The starting design is a nanobody modelled against YhcF, a GntR-family DNA-binding transcriptional regulator from Actinomycetes.

Target sequence: MFWAIDHTSPQRLQDQVAASVVRGLRTGELSVGEQLPPAAELAGALSVDRNTVLAAYRQLRDAGILEFRRGRGARIATDAEAGPGDLTPVRDAVRATVDLARRYGLDPSDVITLVKELS

Starting design: EVQLVESGGGVVQPGGSLRLSCAASGFTNKYAATYWYRQAAGIERELIARIGGYHFTYYVDSVKGRFTISRDNSENTMYLQMNSLRAEDTGLYYCAKRLSDDDDQDVKKIWGQGTLVTVSS

The two are predicted to dock like this:
């Protein structure tokens, strides 16, 4: 299941719920037009407060990822983009990091270790 | 209050490039979707590109592959890189940002004043 909630993380639970939907879209586990669970149902499944899920759903609506339907809950917006998307800025940042690490004598495997430590 | 200011418009020859900027002032929801619209003379304002809060993008077919929308969250600025410009790209370009509220139905937008792009030889 693509929902990933870590109650010990400093990241707000609201942001974790929203990030899980975004990951589902990027990986193809969620499709355009797909219905999401009602907020109360998802909150129970994830052991988070219902208002946390509602806040995440509203955040995703504002981001253009969800649309709300009266009496039917939330679905992935029909005009949302799915799939990995344009990750060029992320790739550029990683390349810059690898280049910097080489100036400190670190190779890419050392960078991977740092990523795991900082995550 | 939230305010959007477009810049970067100008006169350019066909095949040229321009980069438009949309700066947001006042506090806004950093996850809110942000849009570029254009309006040619005598035509309704049309959406041309959108970038969501997680950098998902959308482009209409007429600009796909030529225009790139991007966003710098640290400065509340959105950009539209326009390459391979054509005469039909001439028009007034508006940015818009989704108004965040608790209403669960309607998309409301805040609009800028527009920046003029003229593509002519």
């Amino acid at each position: 299941m693509f929902w990933a909630i870590d109650h010990t993380s400093p990241q707000r639970l609201q942001d974790q719920v929203a990030a899980s939907v975004v990951r589902g879209l990027r990986t193809g586990e969620l499709s355009v037009g797909e219905q999401l669970p009602p907020a109360a149902e998802l909150a129970g499944a994830l052991s988070v407060d219902r208002n946390t899920v509602l806040a995440a759903y509203r955040q995703l609506r504002d981001a253009g990822i969800l649309e709300f339907r009266r009496g039917r809950g939330a679905r992935i917006a029909t005009d949302a983009e799915a799939g990995p998307g344009d990750l060029t800025p992320v790739r550029d940042a990683v390349r810059a990091t690898v280049d910097l690490a080489r100036r400190y004598g670190l190779d890419p495997s050392d960078v991977i270790t740092l990523v795991k430590e900082l995550s | 209050e939230v305010q959007l200011v477009e810049s970067g418009g100008g006169v350019v020859q066909p095949g040229g490039s321009l980069r438009l900027s949309c700066a947001a002032s006042g506090f806004t929801n950093k996850y809110a979707a942000t849009y570029w619209y254009r309006q040619a003379a005598g035509i309704e304002r049309e959406l041309i590109a959108r970038i969501g809060g997680y950098h998902f993008t959308y482009y209409v077919d007429s600009v796909k592959g030529r225009f790139t929308i991007s966003r710098d969250n640290s400065e509340n600025t959105m950009y539209l890189q326009m390459n391979s410009l054509r005469a039909e790209d001439t028009g007034l370009y508006y940015c818009a940002k989704r108004l965040s509220d608790d209403d669960d139905q309607d998309v409301k937008k805040i609009w800028g004043q527009g920046t003029l792009v003229t593509v002519s030889s």

The binder's CDR2 loop lays Tyr54 and Phe56 over the target's hydrophobic Val22 and Ile65, while its Arg50 and Thr57 reach the target's Asp79 and Glu81. CDR1 and CDR3 converge on target Asp62, and CDR3 also meets target Arg61, Phe68 and Arg70. Numbering is sequential along each chain, not by an antibody scheme, and every change is to the binder. The structures are computed, so read each effect on binding as a prediction, not a measurement.

Is there any binding penalty from changing tyrosine 54 to isoleucine?

Yes, a penalty is predicted. The tyrosine rests against target Val22, Ala63 and Ile65 and hydrogen-bonds to target Gln59. Isoleucine offers neither ring nor hydroxyl, which may be why the variant has no reliable placement on the target.

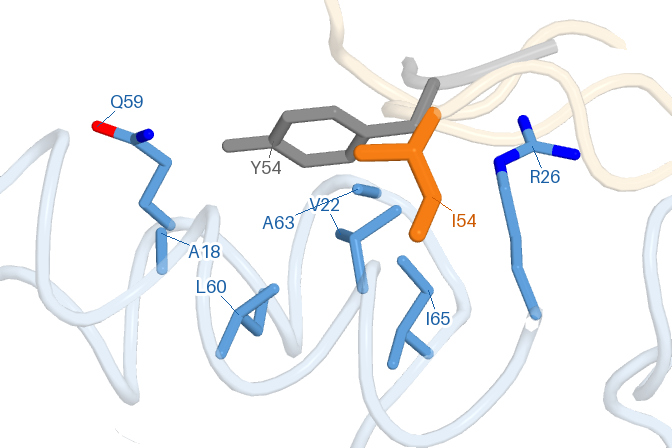
Tyrosine 54 (gray) to isoleucine (orange), laid onto the earlier pose, with target Val22, Gln59 and Ile65 in blue. The close-ups each come from a single predicted structure, whose polar contacts are dashed; only those that persist from model to model count as bonds in the text.

How do alanine 32 to tyrosine, phenylalanine 56 to glutamate and threonine 57 to histidine rate together?

Neutral, by prediction, so they are not kept. Position 32 still only grazes the target. Of the phenylalanine's broad contacts, Glu56 retains just target Ile65, while His57 trades hydrogen bonds to target Glu81 for contact with target Asp86. The contacts do not explain why these losses cost so little.

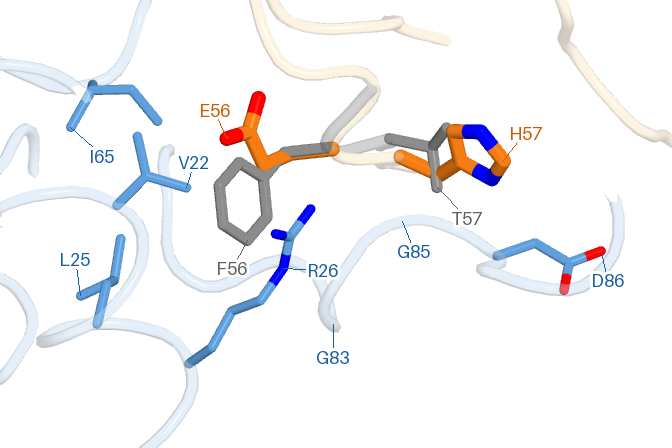
Phenylalanine 56 to glutamate and threonine 57 to histidine, with target Val22, Ile65 and Asp86.

Is the effect of arginine 50 to tyrosine on affinity positive, negative or null?

The predicted effect is negative. Arginine forms a salt bridge with target Asp79 and hydrogen-bonds to its backbone. With tyrosine the pose becomes uncertain, perhaps because a bulky, neutral ring fits this spot poorly.

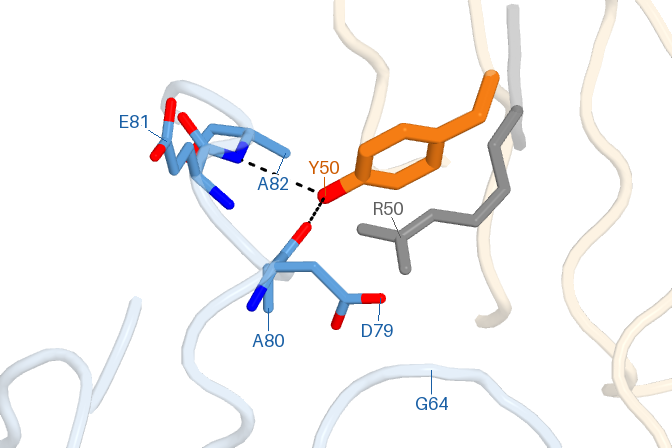
Arginine 50 to tyrosine, with target Gly64, Asp79 and Glu81.

Where does a variant with tyrosine 54 to tryptophan, phenylalanine 56 to tyrosine and aspartate 104 to valine land relative to the best design so far?

Below it in predicted binding. Both rings over the hydrophobic patch grow, and the residue against target Phe68 loses its charge. Crowding is plausible, but no dependable pose emerges and no single change can be blamed.

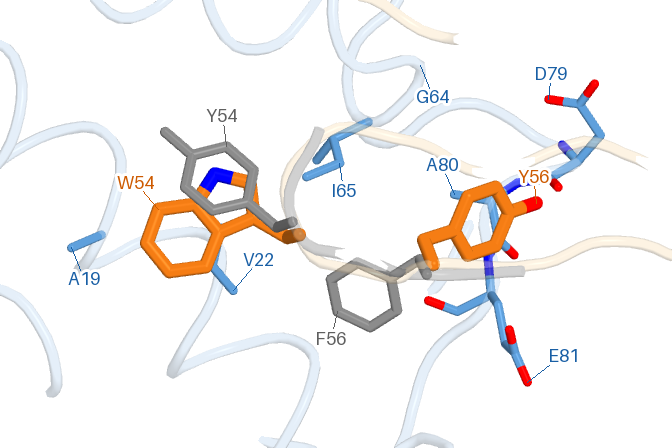
Tyrosine 54 to tryptophan and phenylalanine 56 to tyrosine, laid onto the earlier pose, with target Val22, Ile65 and Glu81.

Suppose arginine 50 to serine is introduced. What happens to binding?

Little change is expected, and the arginine stays. Serine makes no lasting contact, giving up the salt bridge to target Asp79. That bridge therefore seems dispensable here, suggesting that tyrosine's trouble at this position goes beyond lost charge.

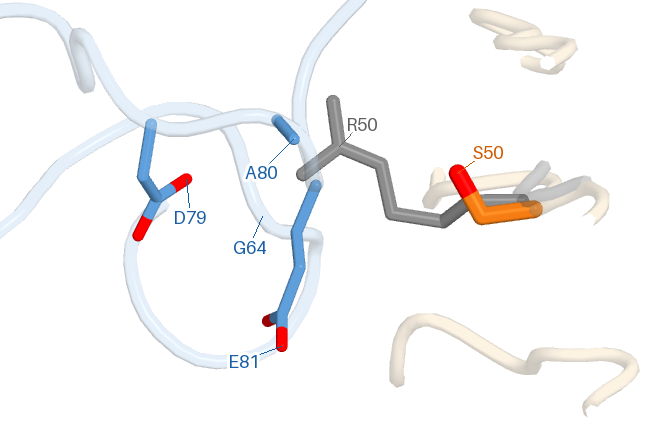
Arginine 50 to serine, with target Gly64, Asp79 and Glu81.

True or false: threonine 57 to lysine costs the binder some binding?

True, a loss is predicted. Threonine hydrogen-bonds to target Glu81 through both backbone and side chain. Lysine might seem a natural partner for glutamate, yet the variant finds no settled pose, possibly because the long side chain cannot reproduce that close geometry.

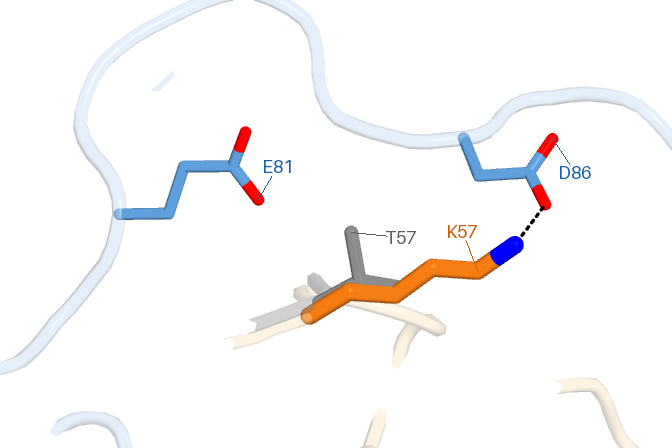
Threonine 57 to lysine, with target Glu81 and Asp86.

Does tyrosine 54 to phenylalanine carry any binding penalty?

Yes, modelled binding weakens, and the binder's placement becomes doubtful. Only the hydroxyl is removed, which suggests that its hydrogen bond to target Gln59 matters and that a ring alone is not enough.

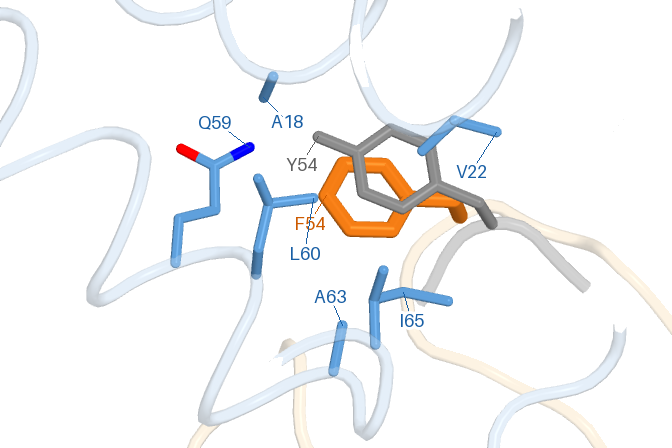
Tyrosine 54 to phenylalanine, with target Val22, Gln59 and Ala63.

How does the combination of threonine 57 to lysine, arginine 98 to glutamate and aspartate 103 to tryptophan rate?

Harmful, by prediction, with no trustworthy pose. Arg98 forms a salt bridge with target Asp62, which glutamate would tend to repel, while Asp103 only brushes target Arg61. Lys57 is already unfavorable alone, so the others' share is unknown.

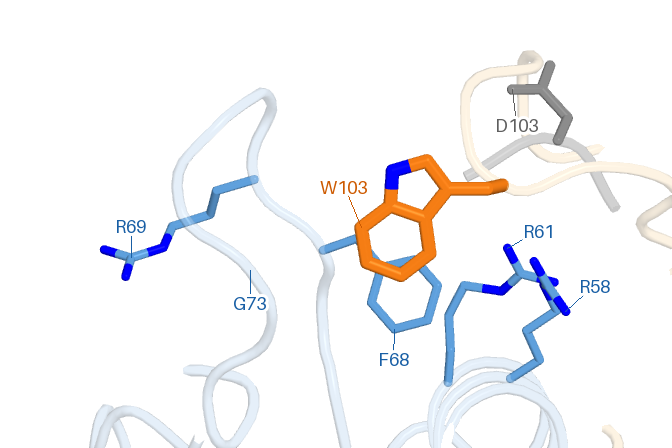
Aspartate 103 to tryptophan, laid onto the earlier pose, with target Arg58, Arg61 and Phe68.

Is the joint effect of glycine 53 to phenylalanine, tyrosine 54 to asparagine and glutamine 105 to aspartate positive, negative or null?

Negative for predicted affinity. The trial adds bulk beside target Ala63, takes a ring off the hydrophobic patch and puts an acid where glutamine meets target Arg70. The resulting pose is too uncertain to interpret, and the effects cannot be separated.

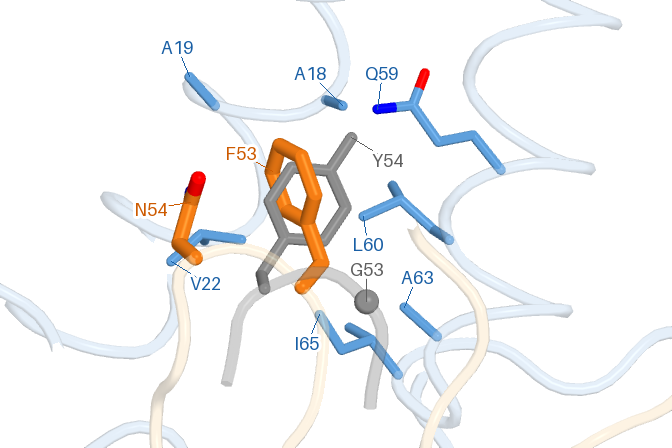
Glycine 53 to phenylalanine and tyrosine 54 to asparagine, with target Val22, Gln59 and Ala63.

Where do tyrosine 54 to phenylalanine, glutamine 105 to aspartate and valine 107 to serine leave the binder against the best design so far?

Below it in computed binding, again without a clear pose. Gln105 lies against target Arg70, and Val107 has no steady partner. Losing the Tyr54 hydroxyl is unfavorable alone and could be explanation enough.

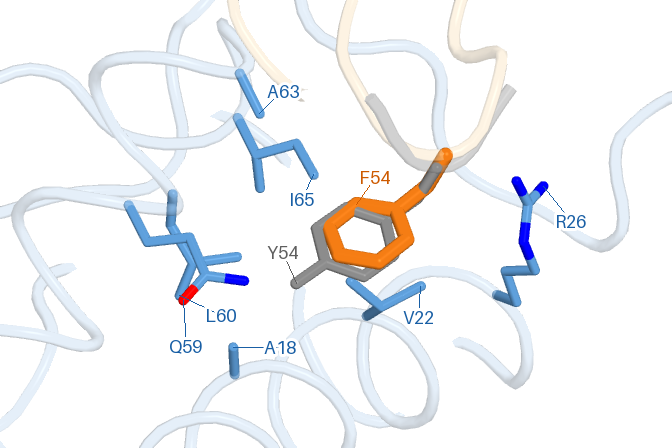
Tyrosine 54 to phenylalanine, with target Arg26, Gln59 and Ile65.

Suppose the change is aspartate 101 to serine. How does binding respond?

It is predicted to improve, making this the best design so far. The backbone hydrogen bond to target Arg61 survives, and binder Tyr58 gains contact with target Glu81. Thinning a run of aspartates may ease repulsion within CDR3, though the contacts do not establish that.

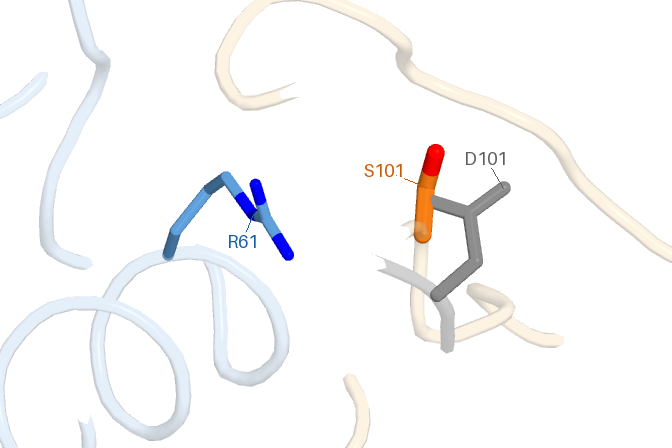
Aspartate 101 to serine, with target Arg61.

True or false: glutamine 105 to aspartate costs this Ser101 design some binding?

False; predicted binding is about the same, and the change is not kept. Simple contact with target Arg70 becomes a salt bridge. The attraction may only repay the cost of drawing both charges away from water.

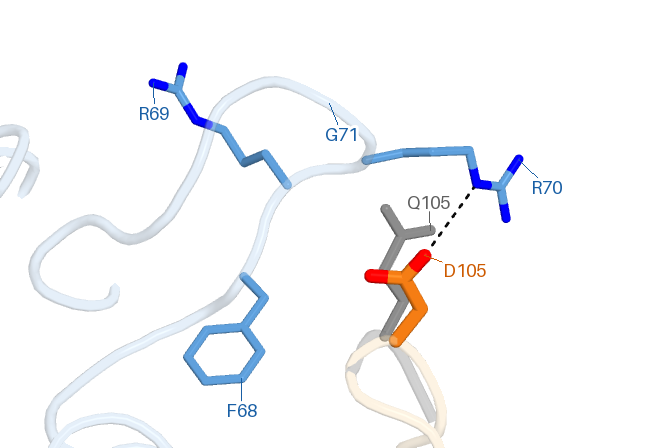
Glutamine 105 to aspartate, with target Phe68 and Arg70.

Any binding penalty from arginine 50 to lysine?

None; the prediction is a bonus, and Lys50 joins Ser101 in the best design so far. Lysine keeps the salt bridge to target Asp79 but moves its hydrogen bond to the backbone of target Gly64, which it also touches. Its compact charged tip may fit well there, although binder Asn29 and Tyr58 let go of target Asp62 and Glu81, respectively.

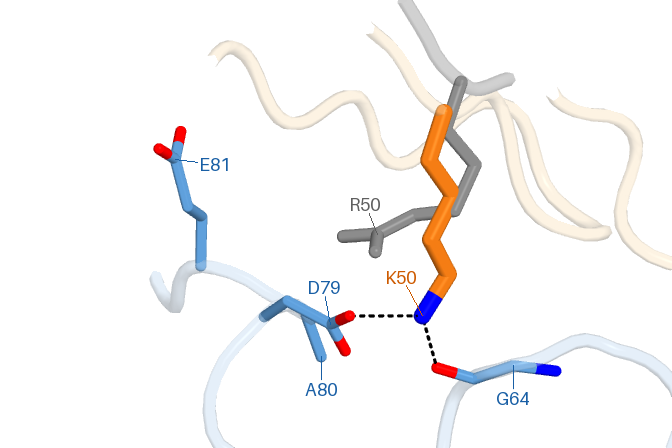
Arginine 50 to lysine, with target Gly64 and Asp79.

How does alanine 33 to serine rate?

Harmful to modelled binding. The backbone hydrogen bond to target Asp62 remains, and binder Asn29 regains its own bond to that residue, but packing against target Ala63 is lost. A plain methyl group probably suits that small nonpolar contact better than a hydroxyl does.

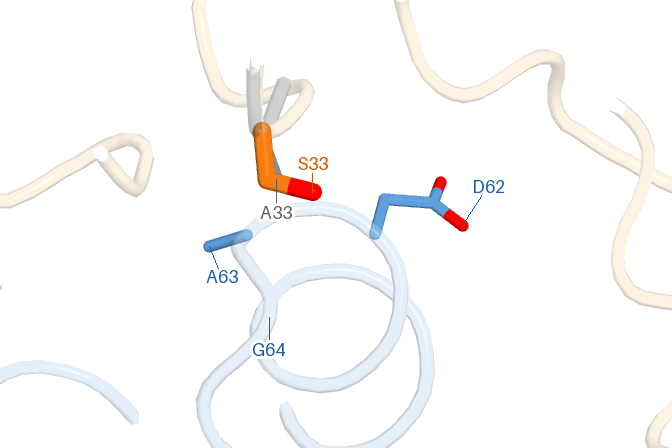
Alanine 33 to serine, with target Asp62, Ala63 and Gly64.

Taken together, are threonine 34 to methionine, lysine 50 to arginine and tyrosine 58 to lysine positive, negative or null for affinity?

Positive, by prediction, and all three are carried forward. Met34 makes no lasting target contact, and Arg50 again hydrogen-bonds to the backbone of target Asp79 while keeping the salt bridge. Position 58 shifts from target Asp79 to Glu81, where lysine's charge may complement the acidic loop. Elsewhere, binder Asn29 and Tyr31 gain hydrogen bonds to target Asp62 and Asp15, respectively, while Phe56 leaves target Leu25. No one change can take the credit.

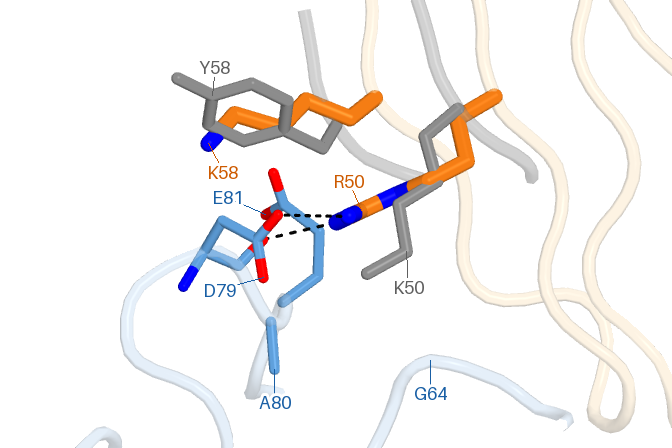
Lysine 50 to arginine and tyrosine 58 to lysine, with target Asp79 and Glu81.

Where does serine 100 to lysine land relative to the best design so far?

Below it in predicted binding. Serine hydrogen-bonds to target Asp62, which lysine only skims despite its opposite charge. Binder Gly53 also loses its backbone bond to target Ala63. A short donor seems to fit better than a long cation.

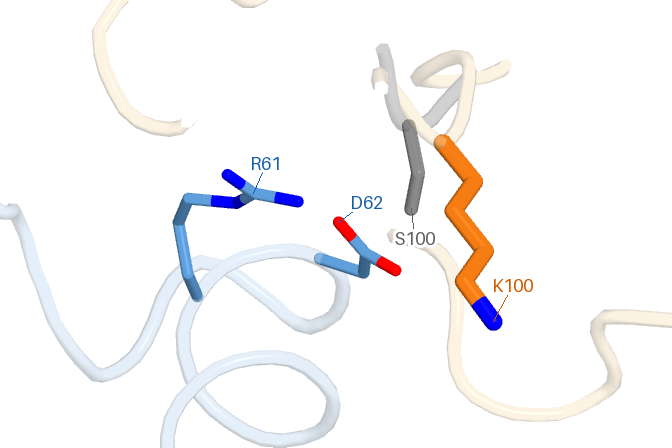
Serine 100 to lysine, with target Arg61 and Asp62.

Suppose arginine 98 to aspartate is introduced. What becomes of binding?

It is expected to weaken greatly. Arginine hydrogen-bonds to the backbone of target Arg61 and lies against target Asp62. Aspartate hardly reaches Asp62 and probably repels it. Binder Arg50, Gly53 and Val107 lose contacts too, suggesting a wider loosening.

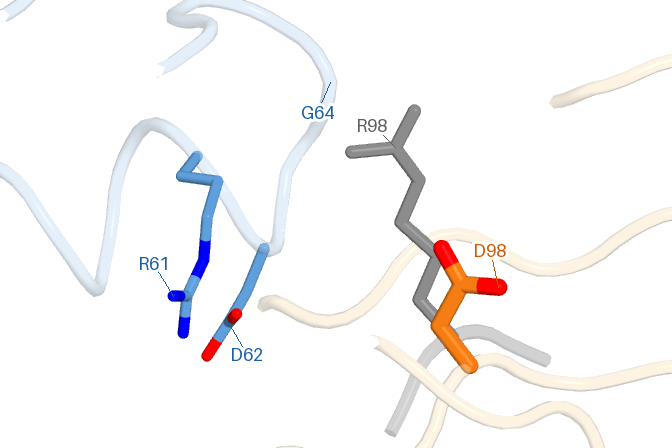
Arginine 98 to aspartate, with target Arg61, Asp62 and Gly64.

True or false: threonine 57 to asparagine costs the binder some binding?

True, and the predicted loss is large. In this design either residue only grazes target Glu81, so local contacts do not explain it. However, Arg50 loses its salt bridge to target Asp79 and Tyr31 its hydrogen bond to target Asp15, hinting that the branched threonine helps hold CDR2 in position.

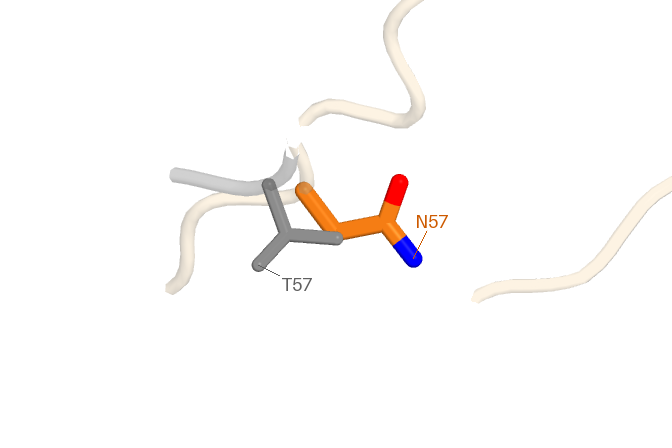
Threonine 57 to asparagine, with no target residue near enough to draw.

Is there any binding penalty from tyrosine 54 to asparagine?

Yes, a large one is predicted, and no reliable pose remains. Here the tyrosine nestles among target Val22, Leu60, Ala63 and Ile65 while bonding to target Gln59. Asparagine can form hydrogen bonds but is probably too short and polar to fill that site.

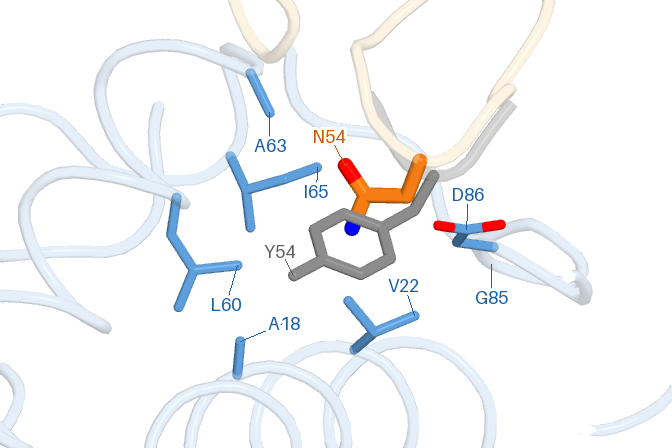
Tyrosine 54 to asparagine, with target Val22, Leu60, Ala63 and Ile65.

Which design comes out best overall?

It is the one carrying threonine 34 to methionine, tyrosine 58 to lysine and aspartate 101 to serine, with position 50 back at arginine. Its predicted binding is far better than the starting design's, and its interface is modelled with moderate confidence.

Final design: EVQLVESGGGVVQPGGSLRLSCAASGFTNKYAAMYWYRQAAGIERELIARIGGYHFTKYVDSVKGRFTISRDNSENTMYLQMNSLRAEDTGLYYCAKRLSSDDDQDVKKIWGQGTLVTVSS

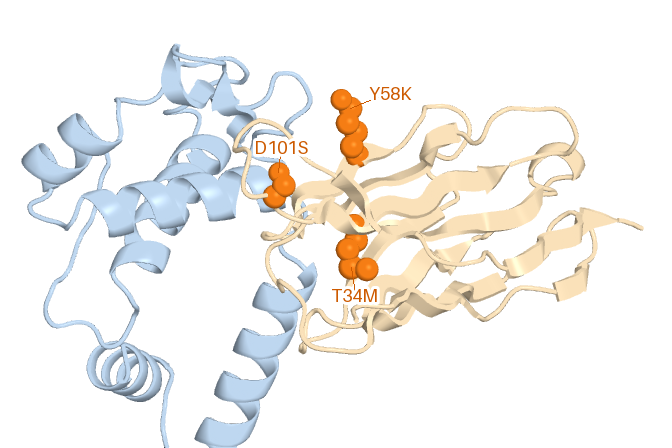
The final complex, with the target pale blue, the binder pale orange and the side chains that differ from the start as orange spheres.

What does this target want from a binder?

The predictions most consistently favor tyrosine at binder position 54, with a ring for the patch around target Val22 and Ile65 and a hydroxyl for target Gln59. Along target Arg61 to Ala63, they favor a long, positive Arg98, a short hydrogen-bonding Ser100 and a small, nonpolar Ala33. Near the target's acidic Asp79 and Glu81, they favor keeping Thr57, with lysine or arginine at 50, although serine is tolerated there. Serine is preferred to aspartate at 101, while Met34 and Lys58 have support only as part of a combination. Phe56 covers part of the hydrophobic patch but proves replaceable in one combination, and position 105 accepts glutamine or aspartate.

The predictions argue against replacing Tyr54, and against an acid at 98, tyrosine at 50, serine at 33, lysine or asparagine at 57, and lysine at 100. An opposite charge near a target residue is not enough by itself: the side chain's length and shape apparently have to fit as well.